The target was a DUF429 domain-containing protein from a Candidatus Bathyarchaeota archaeon.

Target sequence: MLDAAESSSPGLLAIDAPLSLPSRGAMREADRAMHRLGYPVLPPGFPAMRRLTLRAVRLVGLLRGLGLDVIEVHPASTRRALGMPVKDWAEIQSVYLRLGLRGDVERRRLSRHELDAVAAALTARLHQLGLTRVVGDEGQIVLPLERDWRWLRGKLG

Starting minibinder: QALIDVAGPKGDDDDDDDDILAFSREALELLEEEEEEDDDDDDDESRLRRLLKYGYILRITPEN

Co-folded model of the target and the binder:
Amino acid sequence: MLDAAESSSPGLLAIDAPLSLPSRGAMREADRAMHRLGYPVLPPGFPAMRRLTLRAVRLVGLLRGLGLDVIEVHPASTRRALGMPVKDWAEIQSVYLRLGLRGDVERRRLSRHELDAVAAALTARLHQLGLTRVVGDEGQIVLPLERDWRWLRGKLG
Amino acid sequence: QALIDVAGPKGDDDDDDDDILAFSREALELLEEEEEEDDDDDDDESRLRRLLKYGYILRITPEN
């Protein structure tokens, strides 16, 4: 738990949401670049996405004001870049286990949103290891380098 | 708060710095509901504490 004495802060925060609004229209350059790379993302300017994006922008302002590192990630794109299953959530969780992730993933069936949070955390770890690229300039989406997830076994720690 | 661990080599004594916090879109929606109930007087520490409640932690655990 954080307090004014601050003794246990996370080293990196990954957020599954756009962290900026487009300057024009519905898409940032990052969103268009993701599509060109074969990674579809929802436009931040669509009404429901705009509300999510505004929440994320406020959160990022708070987190960065506290000195924390924050990245934007896209879980479905992370799974695709790593050659993971796309449709079967039980199969996705099985891949996380075989990758060597532990904790709640071992204890119960995770919801779709929880499996996305795992992918977001995995993206952040890959970023710490230099195994990502940043897509875009207006908008910056952190995407794993295209590697089969089996190659990553034993490399996350 | 959910926990995601990765087993790895034994690290330094500063193990909290290895934590990664991840937020799904659902977690952001839950945070918004709490913020709508907040007074304008909330400080940044209180907001961060609430945030940690909805995040997923990836922890890198040293191998035995």

All structures and changes in binding described here were computed, not measured.

The first trial was D15→I, and the modelled interaction got much stronger. The starting binder could not be placed reliably on the target. With isoleucine in this loop it could, and the new side chain lay against the target's S8, S9 and P10. Aspartate is costly to take out of water, so a hydrocarbon side chain probably suited the proline ring better. This became the working design.

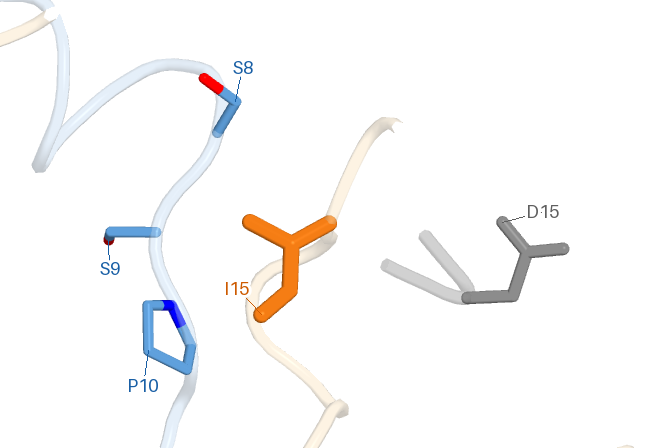
D15→I beside target S8, S9 and P10, with the old side chain in gray, the new one in orange and the target's residues in blue. Only one of the repeated predictions is pictured each time, with dashes for its possible hydrogen bonds; some don't hold up in repeat predictions, and the text doesn't count them.

Trial 2, I20→W, gave a far poorer predicted binder. The isoleucine, on the binder's second strand, had nestled against A121, A124, R125 and Q128 of a target helix. With tryptophan, the binder no longer had a dependable position. The shallow surface around those alanines may have had no room for so large a ring system.

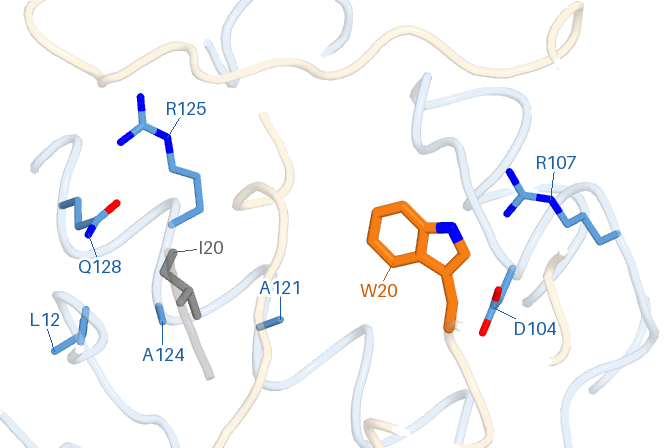
I20→W with target residues including A121, A124, R125 and Q128.

In trial 3 the change was E29→R, and the predicted effect was strongly negative. From the binder's first helix, the glutamate had formed a salt bridge with the target's R55. Arginine would put like charges side by side, a plausible reason why the binding mode became uncertain.

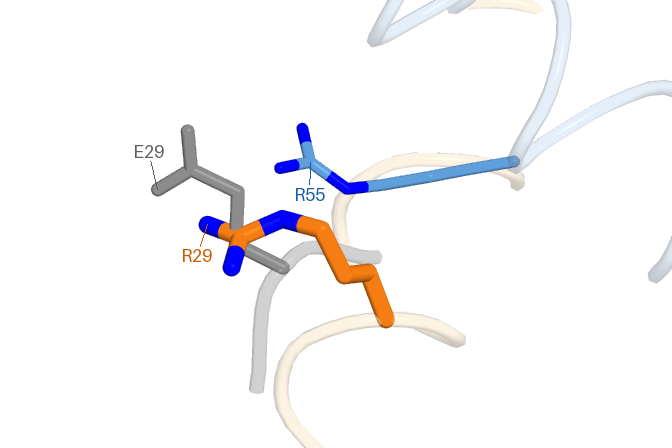
E29→R next to target R55.

Trial 4 combined D17→E/S24→F, which was greatly inferior by the score. Both positions were in binder loops: D17 had made backbone hydrogen bonds to the target's S9 and G11, and S24 had rested against its H113. The variant had no trustworthy placement. Phenylalanine might have crowded a site that fitted serine, but this trial could not separate the two changes.

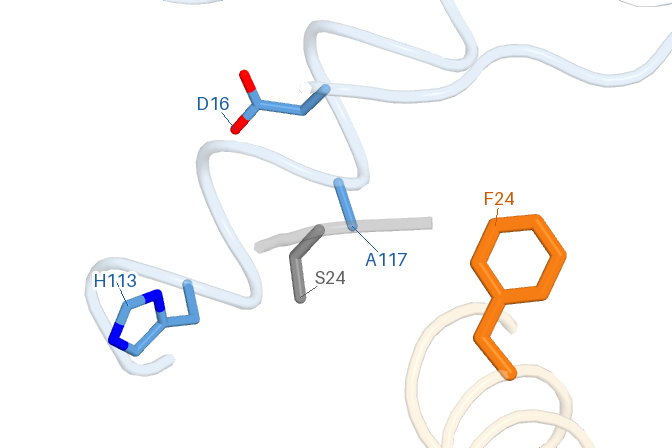
S24→F near target D16, H113 and A117.

With V6→H/L31→G in trial 5, the modelled interaction became much weaker. V6, on the binder's first strand, had hydrogen-bonded through its backbone to the target's R102 and D104, while its side chain met V105 and V118. L31, in the first helix, had leaned on the target's L59. Histidine brought a polar ring to a greasy site, and glycine both removed a side chain and favored fraying of the helix. Either could explain why no convincing complex emerged.

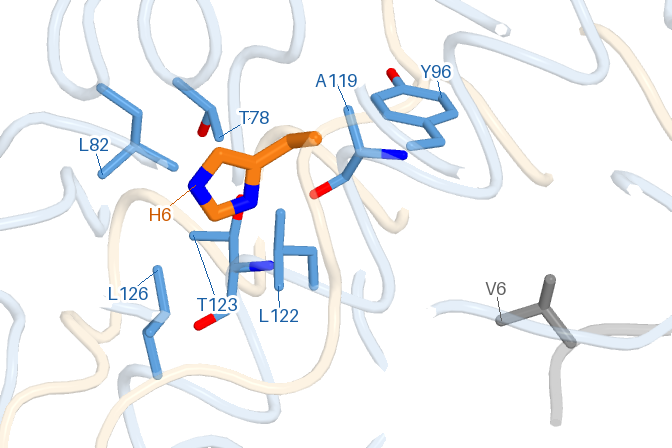
V6→H shown with target residues including L82, Y96, A119 and L122.

Y56→D, trial 6, was predicted to destabilize the complex severely. The tyrosine, on the binder's third strand, had covered the target's E114, A117 and V118 and hydrogen-bonded to E114. Aspartate left the model unsure where the binder belonged. It offered little nonpolar surface and would bring negative charge close to a glutamate, and both probably hurt. None of the changes since D15→I had been kept.

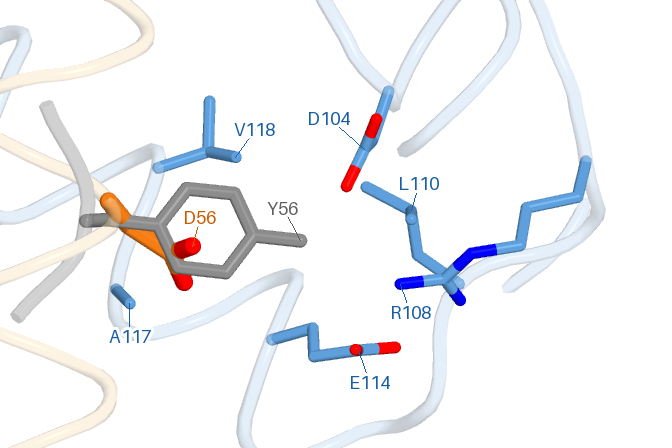
Y56→D among target D104, E114, A117 and V118.

Trial 7 paired A7→H/L21→V and produced a better predicted binder. Position 7, on the first strand, only grazed the target's D104 before and after. On the second strand, valine kept leucine's contacts with the target's P10 and L13 and its backbone hydrogen bonds to L12 and A14.

The differences appeared elsewhere. The binder's F23 gained contact with the target's L13 and L59, and its E35 formed a salt bridge with R58. Meanwhile, binder I15 drew away from target S8 and S9, and binder Y56 traded its hydrogen bond with E114 for one with D104. Valine favors strands and may have let this region settle more snugly, although neither change was tested alone. Both entered the working design.

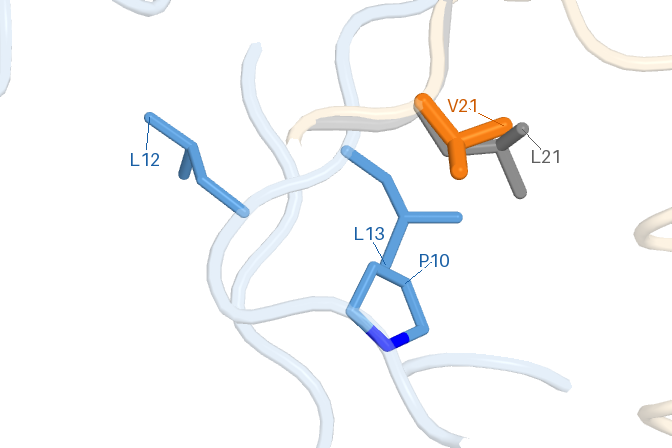
L21→V beside target P10, L12 and L13.

In trial 8, L3→V left the modelled interaction essentially unchanged. Leucine on the first strand had made no consistent contact with the target, whereas valine touched its R102. A salt bridge between binder E29 and target R55, by now absent from the working design, also returned. These additions brought no clear predicted benefit, and the change was set aside.

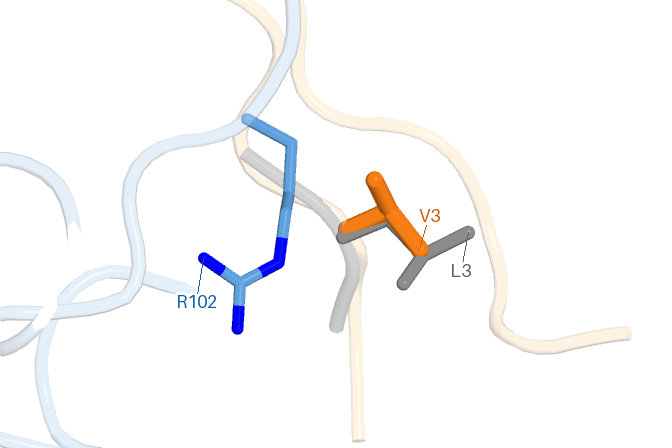
L3→V next to target R102.

Trial 9 was D17→E/Y56→M, and by the score it was level with the working design. Glutamate kept the backbone hydrogen bond to the target's S9 but lost that to G11. Methionine gave up the target's D104 while still covering E114, A117 and V118. Nearby, binder V6 shifted from target V105 to L101, and binder A22 and S24 picked up target A117 and H113. The pair was not kept, but the tolerance of glutamate here cast suspicion on S24→F in trial 4, albeit in a different background.

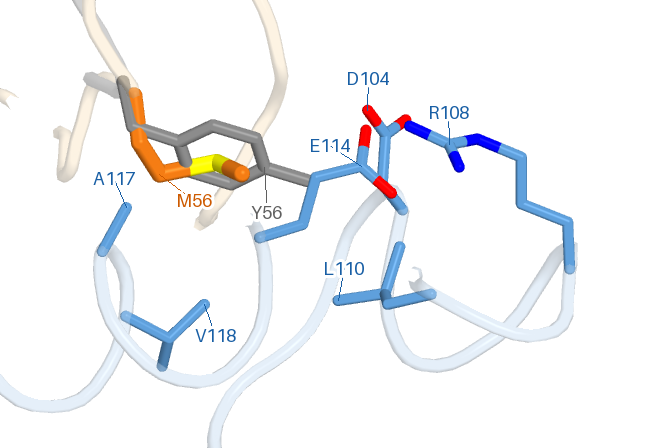
Y56→M, from the paired change, with target D104, E114, A117 and V118.

Trial 10 took Y56→M alone, and its predicted effect was neutral. Again the hydrogen bond to the target's D104 disappeared while contact with E114, A117 and V118 survived. Small shifts elsewhere included binder F23 losing target I15. This suggested that a long, largely nonpolar side chain mattered more at position 56 than the tyrosine's hydroxyl. The working design retained tyrosine.

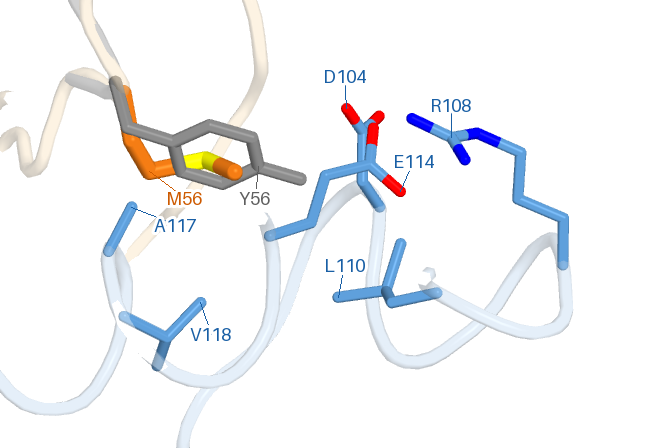
Y56→M on its own, with target D104, E114, A117 and V118.

A2→R/D16→G, in trial 11, made neither a better nor a poorer predicted binder. Arginine near the binder's N-terminus touched the target's G157, as alanine had. Glycine, like the aspartate before it, only brushed the target loop around P10. Binder V6 and Y56 slipped from target V105 and D104, respectively, without evident cost. Both changed side chains seemed peripheral, and neither was adopted.

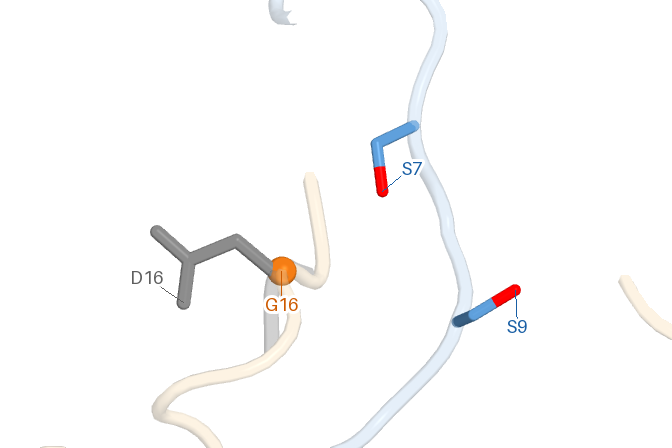
D16→G near target S7 and S9.

For D5→E in trial 12, the modelled interaction held steady. Aspartate on the first strand had hovered near the target's R102 and G103. The longer glutamate reached R102, but no salt bridge appeared despite the opposite charges, and the working design stayed as it was.

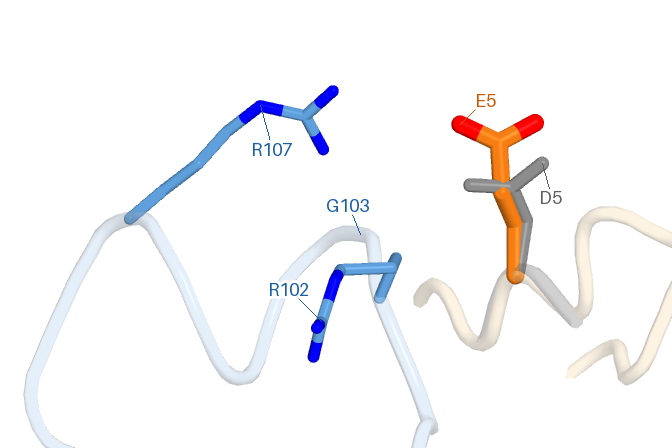
D5→E with target R102, G103 and R107.

Trial 13, Y56→N, was predicted to destabilize the complex. Of the tyrosine's target partners, D104, E114, A117 and V118, the short, polar asparagine retained only A117. Binder V6 also lost target V105, and binder D17 its backbone bond to G11, but both losses had been tolerated earlier. The likelier cause was the uncovered surface around target V118, which methionine had still reached. The change was dropped.

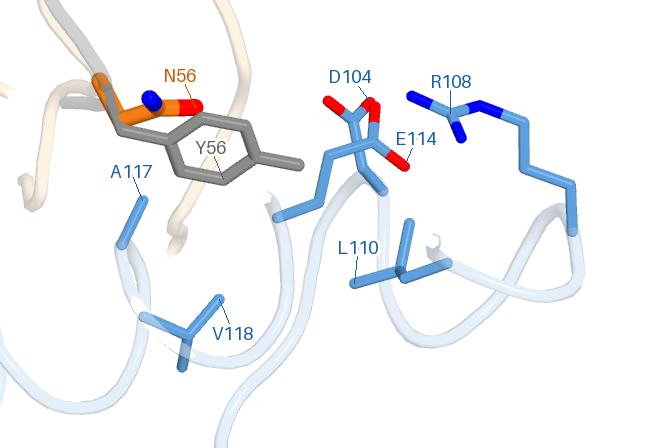
Y56→N among target D104, E114, A117 and V118.

The change in trial 14, I4→V, had no appreciable predicted effect. Valine preserved the first strand's contacts with the target's L101 and L156 and its backbone hydrogen bond to R102. Binder D17 loosened from target G11, and binder Y56 from D104. The smaller branched side chain apparently sufficed, but isoleucine stayed.

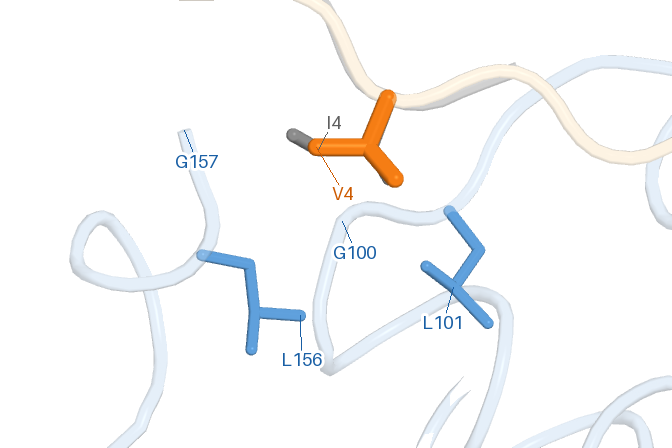
I4→V with target G100, L101, L156 and G157.

In trial 15, I15→V came out about equal by the score and was not taken forward. Valine sat against the target's P10 just as isoleucine had. Taken with the first trial, this suggested that the loop needed a nonpolar contact here, and that isoleucine's extra carbon added little.

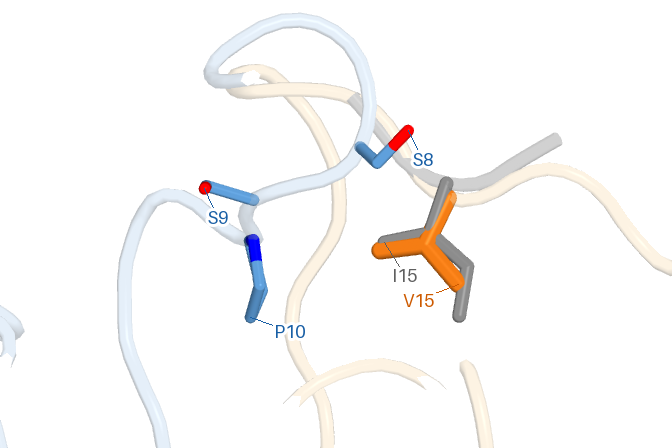
I15→V beside target S8, S9 and P10.

Trial 16 introduced H7→K/Y56→K, and the modelled interaction was far weaker. Lysine at position 7 scarcely reached the target's D104, like histidine. At position 56, lysine formed salt bridges with the target's D104 and E114, but approached the positive R108 and lost V118. Binder V6 also came away from target V105 and V118, and binder F23 from target I15. The salt bridges probably could not repay the repulsion and lost nonpolar contact. That fitted the other variants at position 56, although a contribution from H7→K could not be excluded.

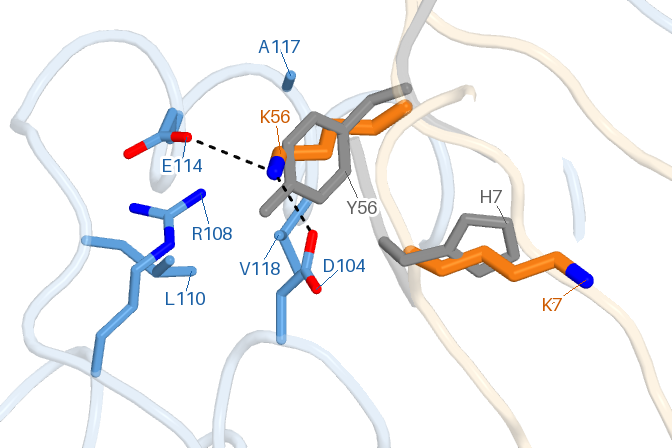
H7→K/Y56→K with target D104, R108, E114, A117 and V118.

The best design overall was therefore the one from trial 7, carrying A7→H/D15→I/L21→V. It was a far better predicted binder than the start, with a confidently modelled interface.

Final sequence: QALIDVHGPKGDDDIDDDDIVAFSREALELLEEEEEEDDDDDDDESRLRRLLKYGYILRITPEN

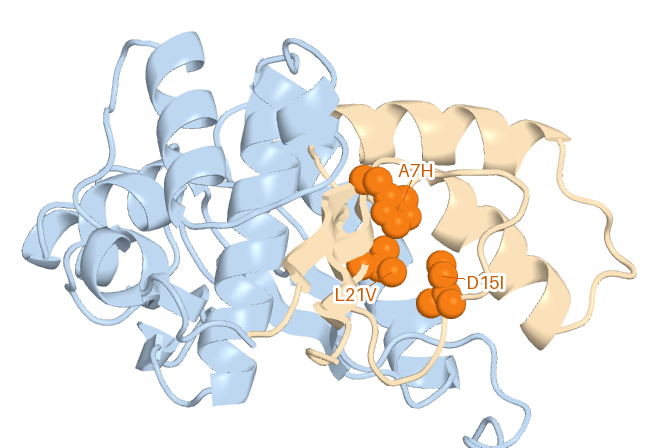
The final complex, with the target in pale blue, the binder in pale orange and the side chains that differ from the start as orange spheres.

So what did this target want? The predictions favored backbone pairing flanked by well-fitted nonpolar side chains. Binder positions 4 and 6 bonded to the target's backbone at R102 and D104, and positions 17, 19, 21 and 23 along its stretch from S9 to D16. Isoleucine or valine served at binder positions 4 and 15, isoleucine at 20, and tyrosine or methionine at 56, covering target A117 and V118. The binder's V6, V21, F23 and L31 supplied further hydrophobic contact, as did its L48 and L51 against the target surface from L59 to L68, though none of these was tested alone. Binder glutamates 32 and 35 complemented the target's R51, R55 and R58.

The predictions argued against aspartate at binder position 15, tryptophan at 20, arginine at 29, and short polar or charged side chains at 56. Less certainly, they disfavored phenylalanine at 24 and the combination of histidine at 6 with glycine at 31. Extra salt bridges offered no evident substitute for keeping the target's nonpolar patches covered.